# Fitting a minibinder to ribonuclease VapC

The target, ribonuclease VapC from Hyphomicrobiales: MYLDASAIVAILSNEDDAGYLLAKLEKTKSPIYYSSLTMFEAVISLARRLANKQVGSQAPIPTETIDMAQAHVEKFMSELGAREMAISGATHRRAIEAARIYGKFVAHPARLNLGDCFAYACAQEYRLPLLFKGDDFPKTDIELA

The starting minibinder, 74 residues long: SPSAESVDALIAALERAVEELEAAGGGNEEEIAEMRKLIRLLRALPKGRSLALMDYSPVFNAEIVLELHRRRLR

Predicted complex (target, then binder):
Amino acid sequence: MYLDASAIVAILSNEDDAGYLLAKLEKTKSPIYYSSLTMFEAVISLARRLANKQVGSQAPIPTETIDMAQAHVEKFMSELGAREMAISGATHRRAIEAARIYGKFVAHPARLNLGDCFAYACAQEYRLPLLFKGDDFPKTDIELA
Amino acid sequence: SPSAESVDALIAALERAVEELEAAGGGNEEEIAEMRKLIRLLRALPKGRSLALMDYSPVFNAEIVLELHRRRLR
Repeated sequence: MYLDASAIVAILSNEDDAGYLLAKLEKTKSPIYYSSLTMFEAVISLARRLANKQVGSQAPIPTETIDMAQAHVEKFMSELGAREMAISGATHRRAIEAARIYGKFVAHPARLNLGDCFAYACAQEYRLPLLFKGDDFPKTDIELA
Repeated sequence: SPSAESVDALIAALERAVEELEAAGGGNEEEIAEMRKLIRLLRALPKGRSLALMDYSPVFNAEIVLELHRRRLR
């Protein structure tokens, strides 16, 4: 399965559906995949949430908070035994196609942003079901985990 | 994977963090409430059986919240 940053952040933040997401990860017999963009998005999104608690939503993220978020995301992914997949030239073409069809850039109801389009492209490239949180991916044709 | 002993250690650390924030005076009410919620969730975890991965979210979050407190990132 392909693990989106939205699922990682939900688990590490103990959101209401974190148990559901962890149950999916525990039950899978297939390897858990992610990309470099997954890591970037998960680290920055977690760091933003932690910074909101410490210095408020209008203040910049302290660099120490980014370091802390990175360490926790990396530890979690390592404990899962997750595998990084490469972003290739075919990946960007698939991500642009996802943006054209489902992107917020074209006002599609799925409202996929940049990171969502790459998660879609990575999962579709290798026919991996996508594990995520939110309402956006169900409005696309991607296989859901 | 956390054991029952490591869950108890997280509870004790959270209780100590709450005491420290209460001693520091006002302005920490939301952080204290969040830590007390985590203590309740961790205490509600099954004892005497191996925890399923689905039960570990409060453990992961408690580790983050405690590290944030120790660094005093406000």

The site on the target is mostly helical. It combines the hydrophobic Ile11, Leu12, Leu22, Leu50, Met68 and Phe76 with polar residues such as Asn14, Lys53, Gln54 and His72. The binder lays helix 3 across it, with helix 2 alongside. Every structure and outcome here comes from computation rather than experiment.

## Helix 3 and the tail

What happens when helix 3 takes on two charges, L53K/P58D? Predicted affinity is far lower. In the starting design, our baseline, binder Leu53 rests against target Leu22 and Glu26, and binder Pro58 against target Asn14. The variant has no reliable binding pose. Charges may suit these packing roles poorly, but neither mutation can be singled out.

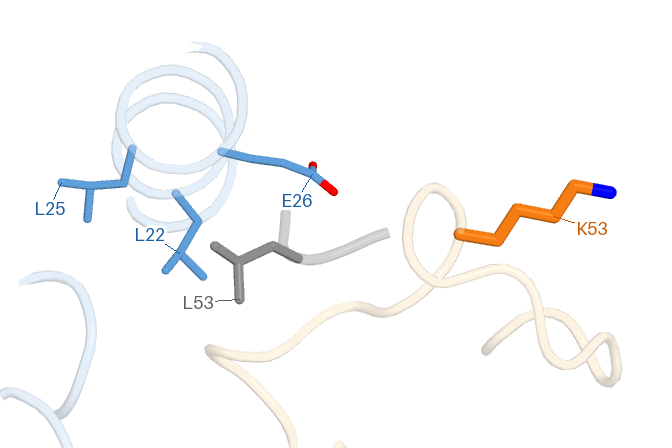
L53K laid onto the earlier pose, with the old side chain gray, the new one orange, and target Leu22, Leu25 and Glu26 blue. Here and below, any dashes link polar atoms that lie close in one sampled model; the text follows the consensus of the predictions, so the two can differ.

How does E63Y, midway along helix 3, compare? It ranks about the same and is not kept. Binder Glu63 forms a salt bridge with target Lys75, whereas the tyrosine only grazes target His72. That salt bridge therefore looks dispensable.

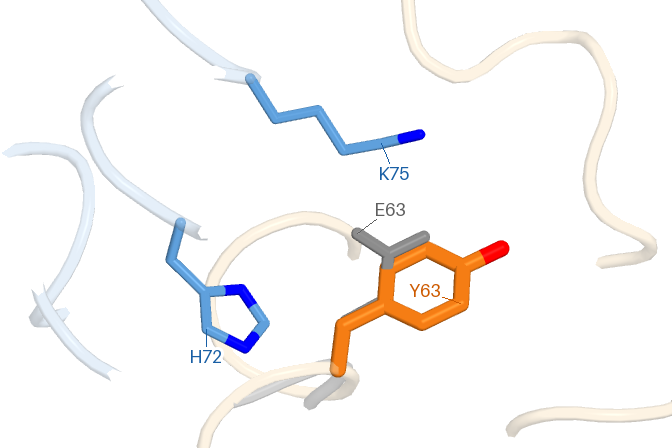
E63Y with target His72 and Lys75.

Does R74F, in the binder's tail, make a difference? It is predicted to be very damaging. Binder Arg74 has no lasting contact with the target, yet with phenylalanine there the complex cannot be modelled reliably. The contacts do not explain this.

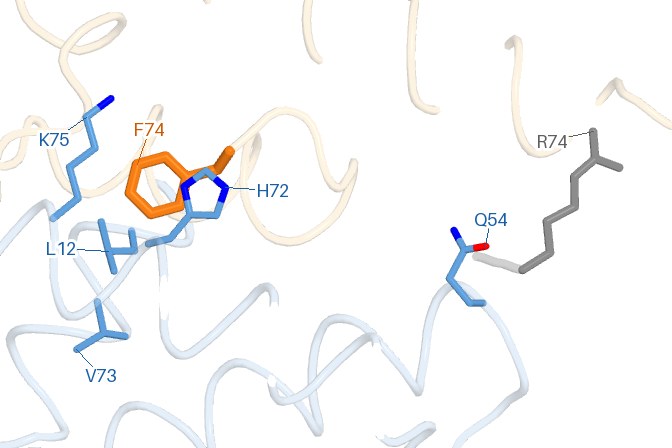
R74F laid onto the earlier pose, with target Gln54, His72 and Lys75.

What about S57I, early in helix 3? The design ranks far lower. Binder Ser57 hydrogen-bonds to target Asn14 and to the backbone of target Ile11, while the variant finds no convincing pose. Isoleucine's side chain cannot make those bonds, and its branched bulk may not fit so near the target's backbone.

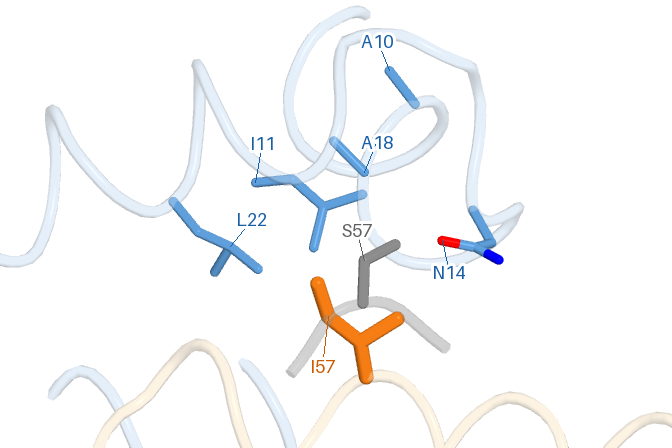
S57I among target Ile11, Asn14, Ala18 and Leu22.

And L73Y, at the end of helix 3? By the score it is far inferior. Binder Leu73 makes no consistent target contact, so the interface offers no clear reason why tyrosine leaves the pose uncertain.

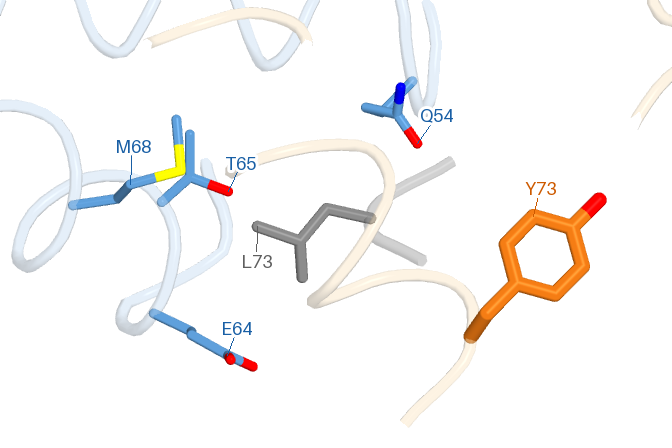
L73Y laid onto the earlier pose, with target Gln54, Glu64 and Met68.

## The two ends of the contact face

Where does E67Y/R71N, late in helix 3, rank? It falls far below the baseline. Binder Glu67 and Arg71 both lie against target Met68, and the glutamate hydrogen-bonds to target His72. No dependable pose emerges for the variant. A bulky ring at 67, a shorter reach at 71, or both could be responsible.

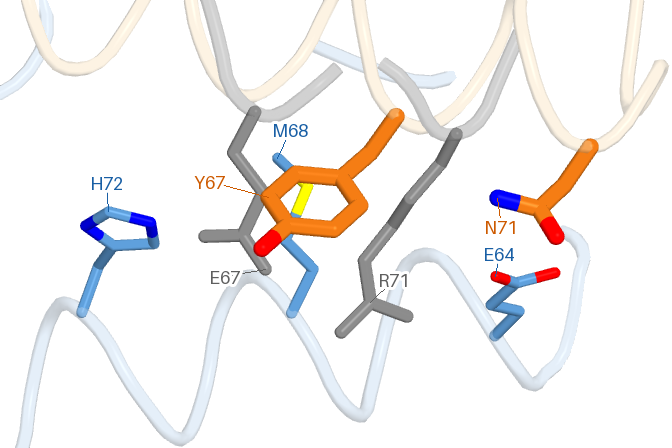
E67Y/R71N laid onto the earlier pose, with target Glu64, Met68 and His72.

What follows from M54K/L68Q, toward opposite ends of helix 3? Predicted affinity is higher, and this becomes the baseline. Binder Met54 touches target Gly19 and Ala23, and lysine keeps the Ala23 contact. Binder Gln68 retains leucine's packing against target Gln54 and Met68, and adds packing against target Leu50, a hydrogen bond to its backbone, and a backbone hydrogen bond with Gln54. Binder Arg71 also gains a hydrogen bond to the backbone of target Glu64. An amide that both packs and bonds plausibly helps, although neither mutation is tested alone.

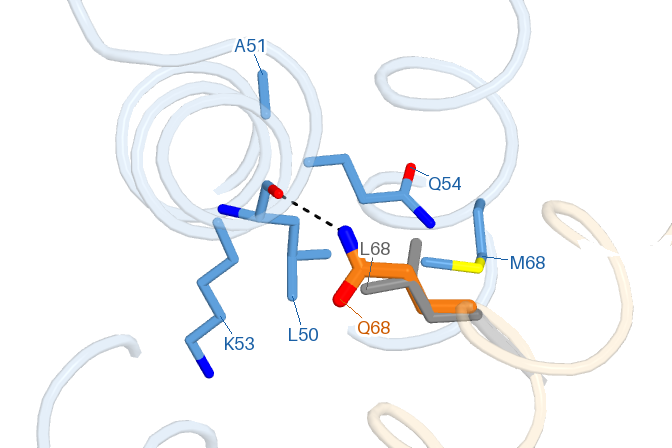
L68Q with target Leu50, Gln54 and Met68.

## Helix 2 and the body of helix 3

How does the new baseline respond to L41K in helix 2? The mutation is predicted to be tolerated, with no real gain, and is left behind. Binder Leu41 only brushes target Asn14, while lysine hydrogen-bonds to it. Meanwhile binder Gln68 loses its backbone hydrogen bond with target Gln54, so the two effects may cancel.

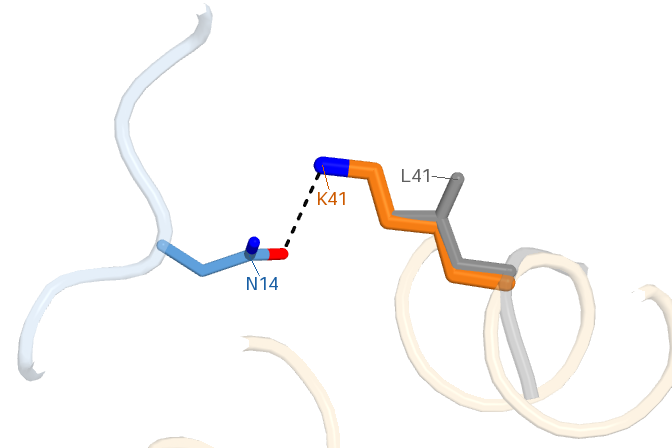
L41K beside target Asn14.

What do two amides, E63Q/I64N, do in the middle of helix 3? They are predicted to destabilize the complex severely. Binder Glu63 pairs with target Lys75, and binder Ile64 nestles against target Leu12, Leu50 and His72. The variant cannot be placed reliably. Since E63Y gives up the salt bridge harmlessly, the likelier cause is polar asparagine facing those leucines.

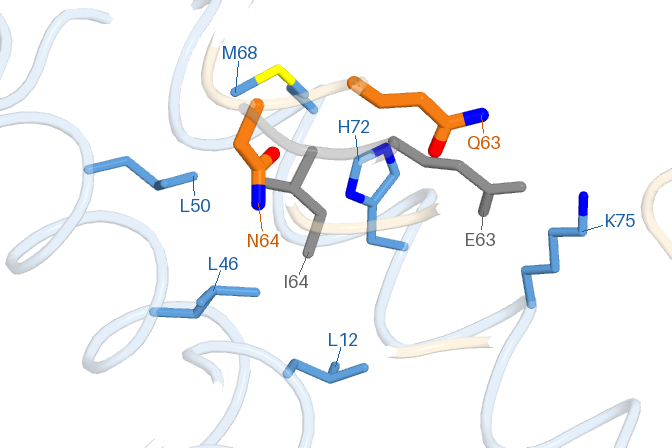
E63Q/I64N with target Leu12, Leu50, His72 and Lys75.

How does K37R/L53E fare, with one mutation in helix 2 and one in helix 3? It ranks much lower. Binder Lys37 scarcely reaches target Asp16, whereas binder Leu53 sits against target Leu22 and Glu26. The variant's pose is unresolved. Glutamate at 53 may sacrifice hydrophobic packing and repel target Glu26, though K37R could contribute.

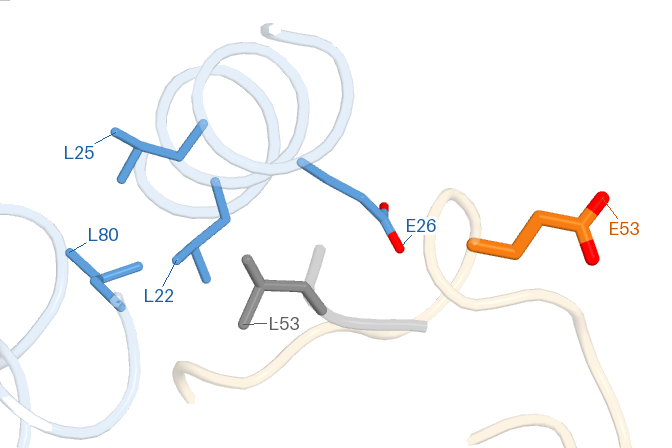
L53E laid onto the earlier pose, with target Leu22, Leu25 and Glu26.

What would you expect from S57A/E63Q in helix 3? It is superior by the score, and both mutations join the baseline. Binder Ala57 gives up serine's hydrogen bonds and lightly touches target Ile11, Asn14, Ala18 and Leu22. Binder Gln63 trades the salt bridge for glancing contact with target His72 and Lys75, and binder Gln68 loses its backbone hydrogen bond with target Gln54. These losses do not explain the gain, and neither mutation can claim it alone. Set beside S57I, however, this round suggests that small size matters more at 57 than hydrogen bonding.

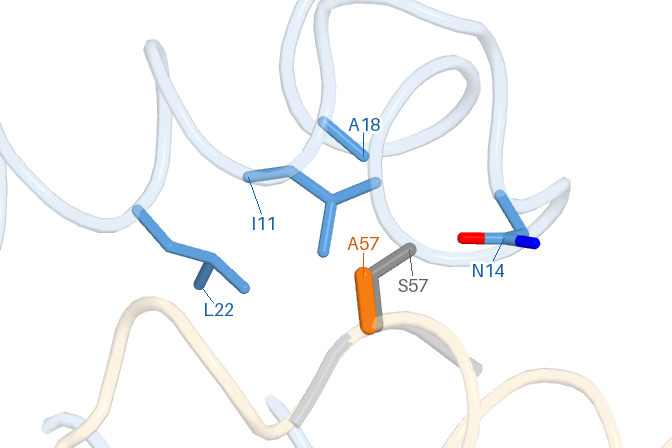
S57A among target Ile11, Asn14, Ala18 and Leu22.

Suppose helix 3 receives two larger side chains, L53R/Q63W: what then? Predicted affinity drops steeply. In the baseline, binder Leu53 lies against target Leu22, Leu25 and Glu26, while binder Gln63 only skims target His72 and Lys75. The variant yields no trustworthy pose. Tryptophan may play a part, but lysine, glutamate and arginine at 53 all accompany large losses, suggesting that the target's leucines need a hydrophobic partner.

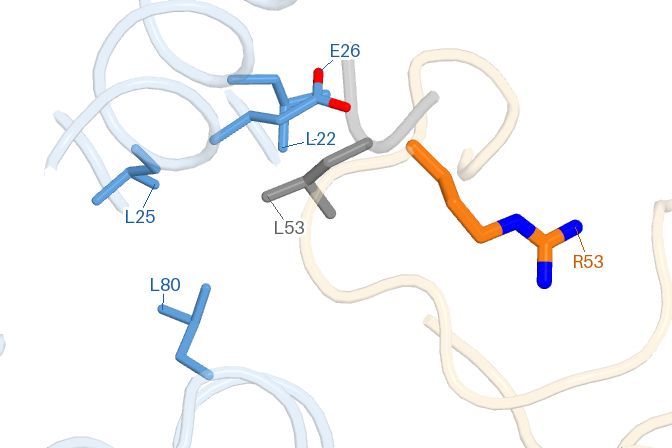
L53R with target Leu22, Leu25, Glu26 and Leu80.

What is the effect of L41Q/E67M, spanning helices 2 and 3? The pair is predicted to be highly damaging. Binder Leu41 hardly meets target Asn14, but binder Glu67 leans on target Met68 and hydrogen-bonds to target His72. Methionine could pack there but is a poor substitute in that bond, which may be why the variant has no settled pose.

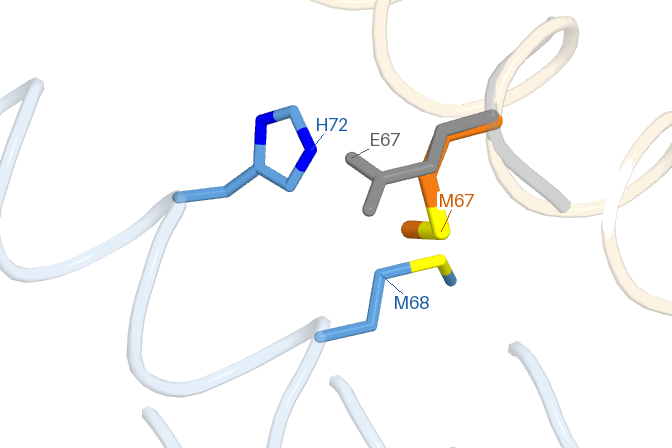
E67M laid onto the earlier pose, with target Met68 and His72.

## The hydrophobic center and its rim

Where does F60D/I64A, on successive turns of helix 3, leave the design? It ranks far beneath the baseline. Binder Phe60 presses against target Ile11, Leu12, Leu22 and Phe76, and binder Ile64 extends that surface to target Leu50 and His72. No credible pose remains. Aspartate would put a charge in an oily patch and alanine would leave a gap, so either could be costly.

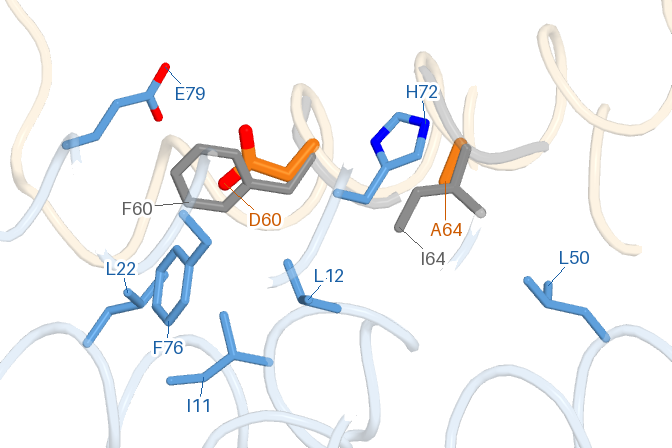
F60D/I64A laid onto the earlier pose, with target Ile11, Leu12, Leu22, Leu50 and Phe76.

What if E34Q/E67Q turns acids into amides in helices 2 and 3? This is predicted to destabilize the complex greatly. Binder Glu34 forms a salt bridge with target Lys53, and binder Glu67 bonds to target His72, while the variant's placement is uncertain. Glutamine keeps nearly the same shape, so negative charge probably matters at one or both positions.

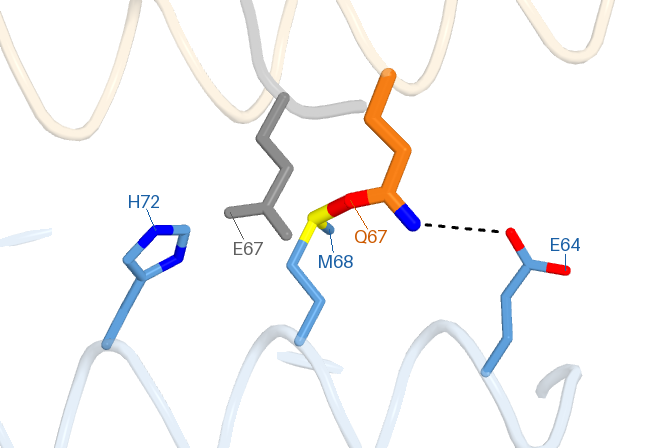
E67Q with target Glu64, Met68 and His72.

How about Y56M, early in helix 3? It is predicted to be advantageous and is carried forward. Tyrosine and methionine alike make only faint contact with target Leu22, and binder Lys54 loses some packing against that residue. The gain belongs to this single mutation, but the contacts leave it unexplained.

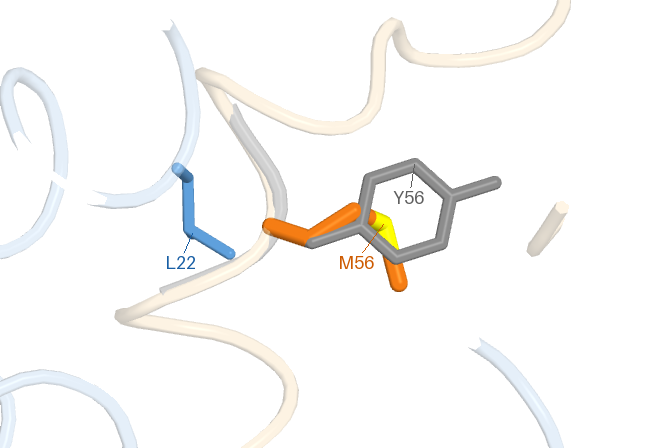
Y56M beside target Leu22.

## The whole interface

The best design carries M54K/Y56M/S57A/E63Q/L68Q, ranks far higher than the start, and has a confidently predicted interface.

Its sequence: SPSAESVDALIAALERAVEELEAAGGGNEEEIAEMRKLIRLLRALPKGRSLALKDMAPVFNAQIVLEQHRRRLR

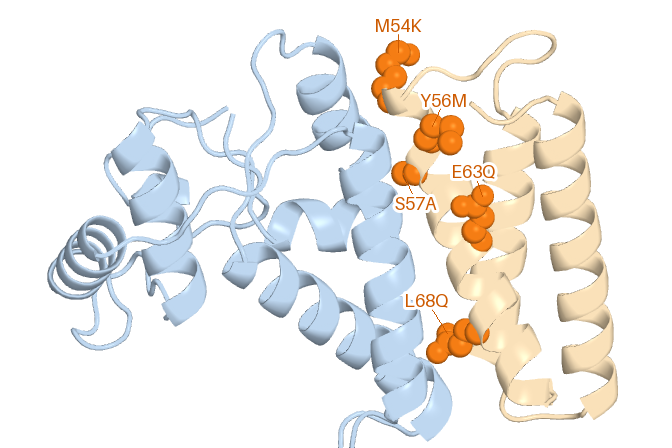
The final complex, with the target pale blue, the binder pale orange, and side chains that differ from the start as orange spheres.

What does this target want from a binder? The predictions favor a hydrophobic stripe of Leu53, Phe60 and Ile64 along binder helix 3, facing the target's leucines and Phe76. Around it they favor polar partners: binder Glu34 for target Lys53, binder Glu67 for target His72, and binder Gln68 for the backbone of target Leu50. These preferences are inferred from paired mutations. Binder Asn61, never varied, bonds to the backbone of target Leu12, while binder Lys54 and Arg71 lay their long side chains against target Ala23 and Met68, respectively.

Elsewhere on the binder, the predictions favor a small residue at 57 and methionine over tyrosine at 56, with no need for a salt bridge at 63. They disfavor charge at 53 or 60, a small or polar residue at 64, bulk at 57, replacement of Glu67, and the aromatic residues tried at 73 and 74.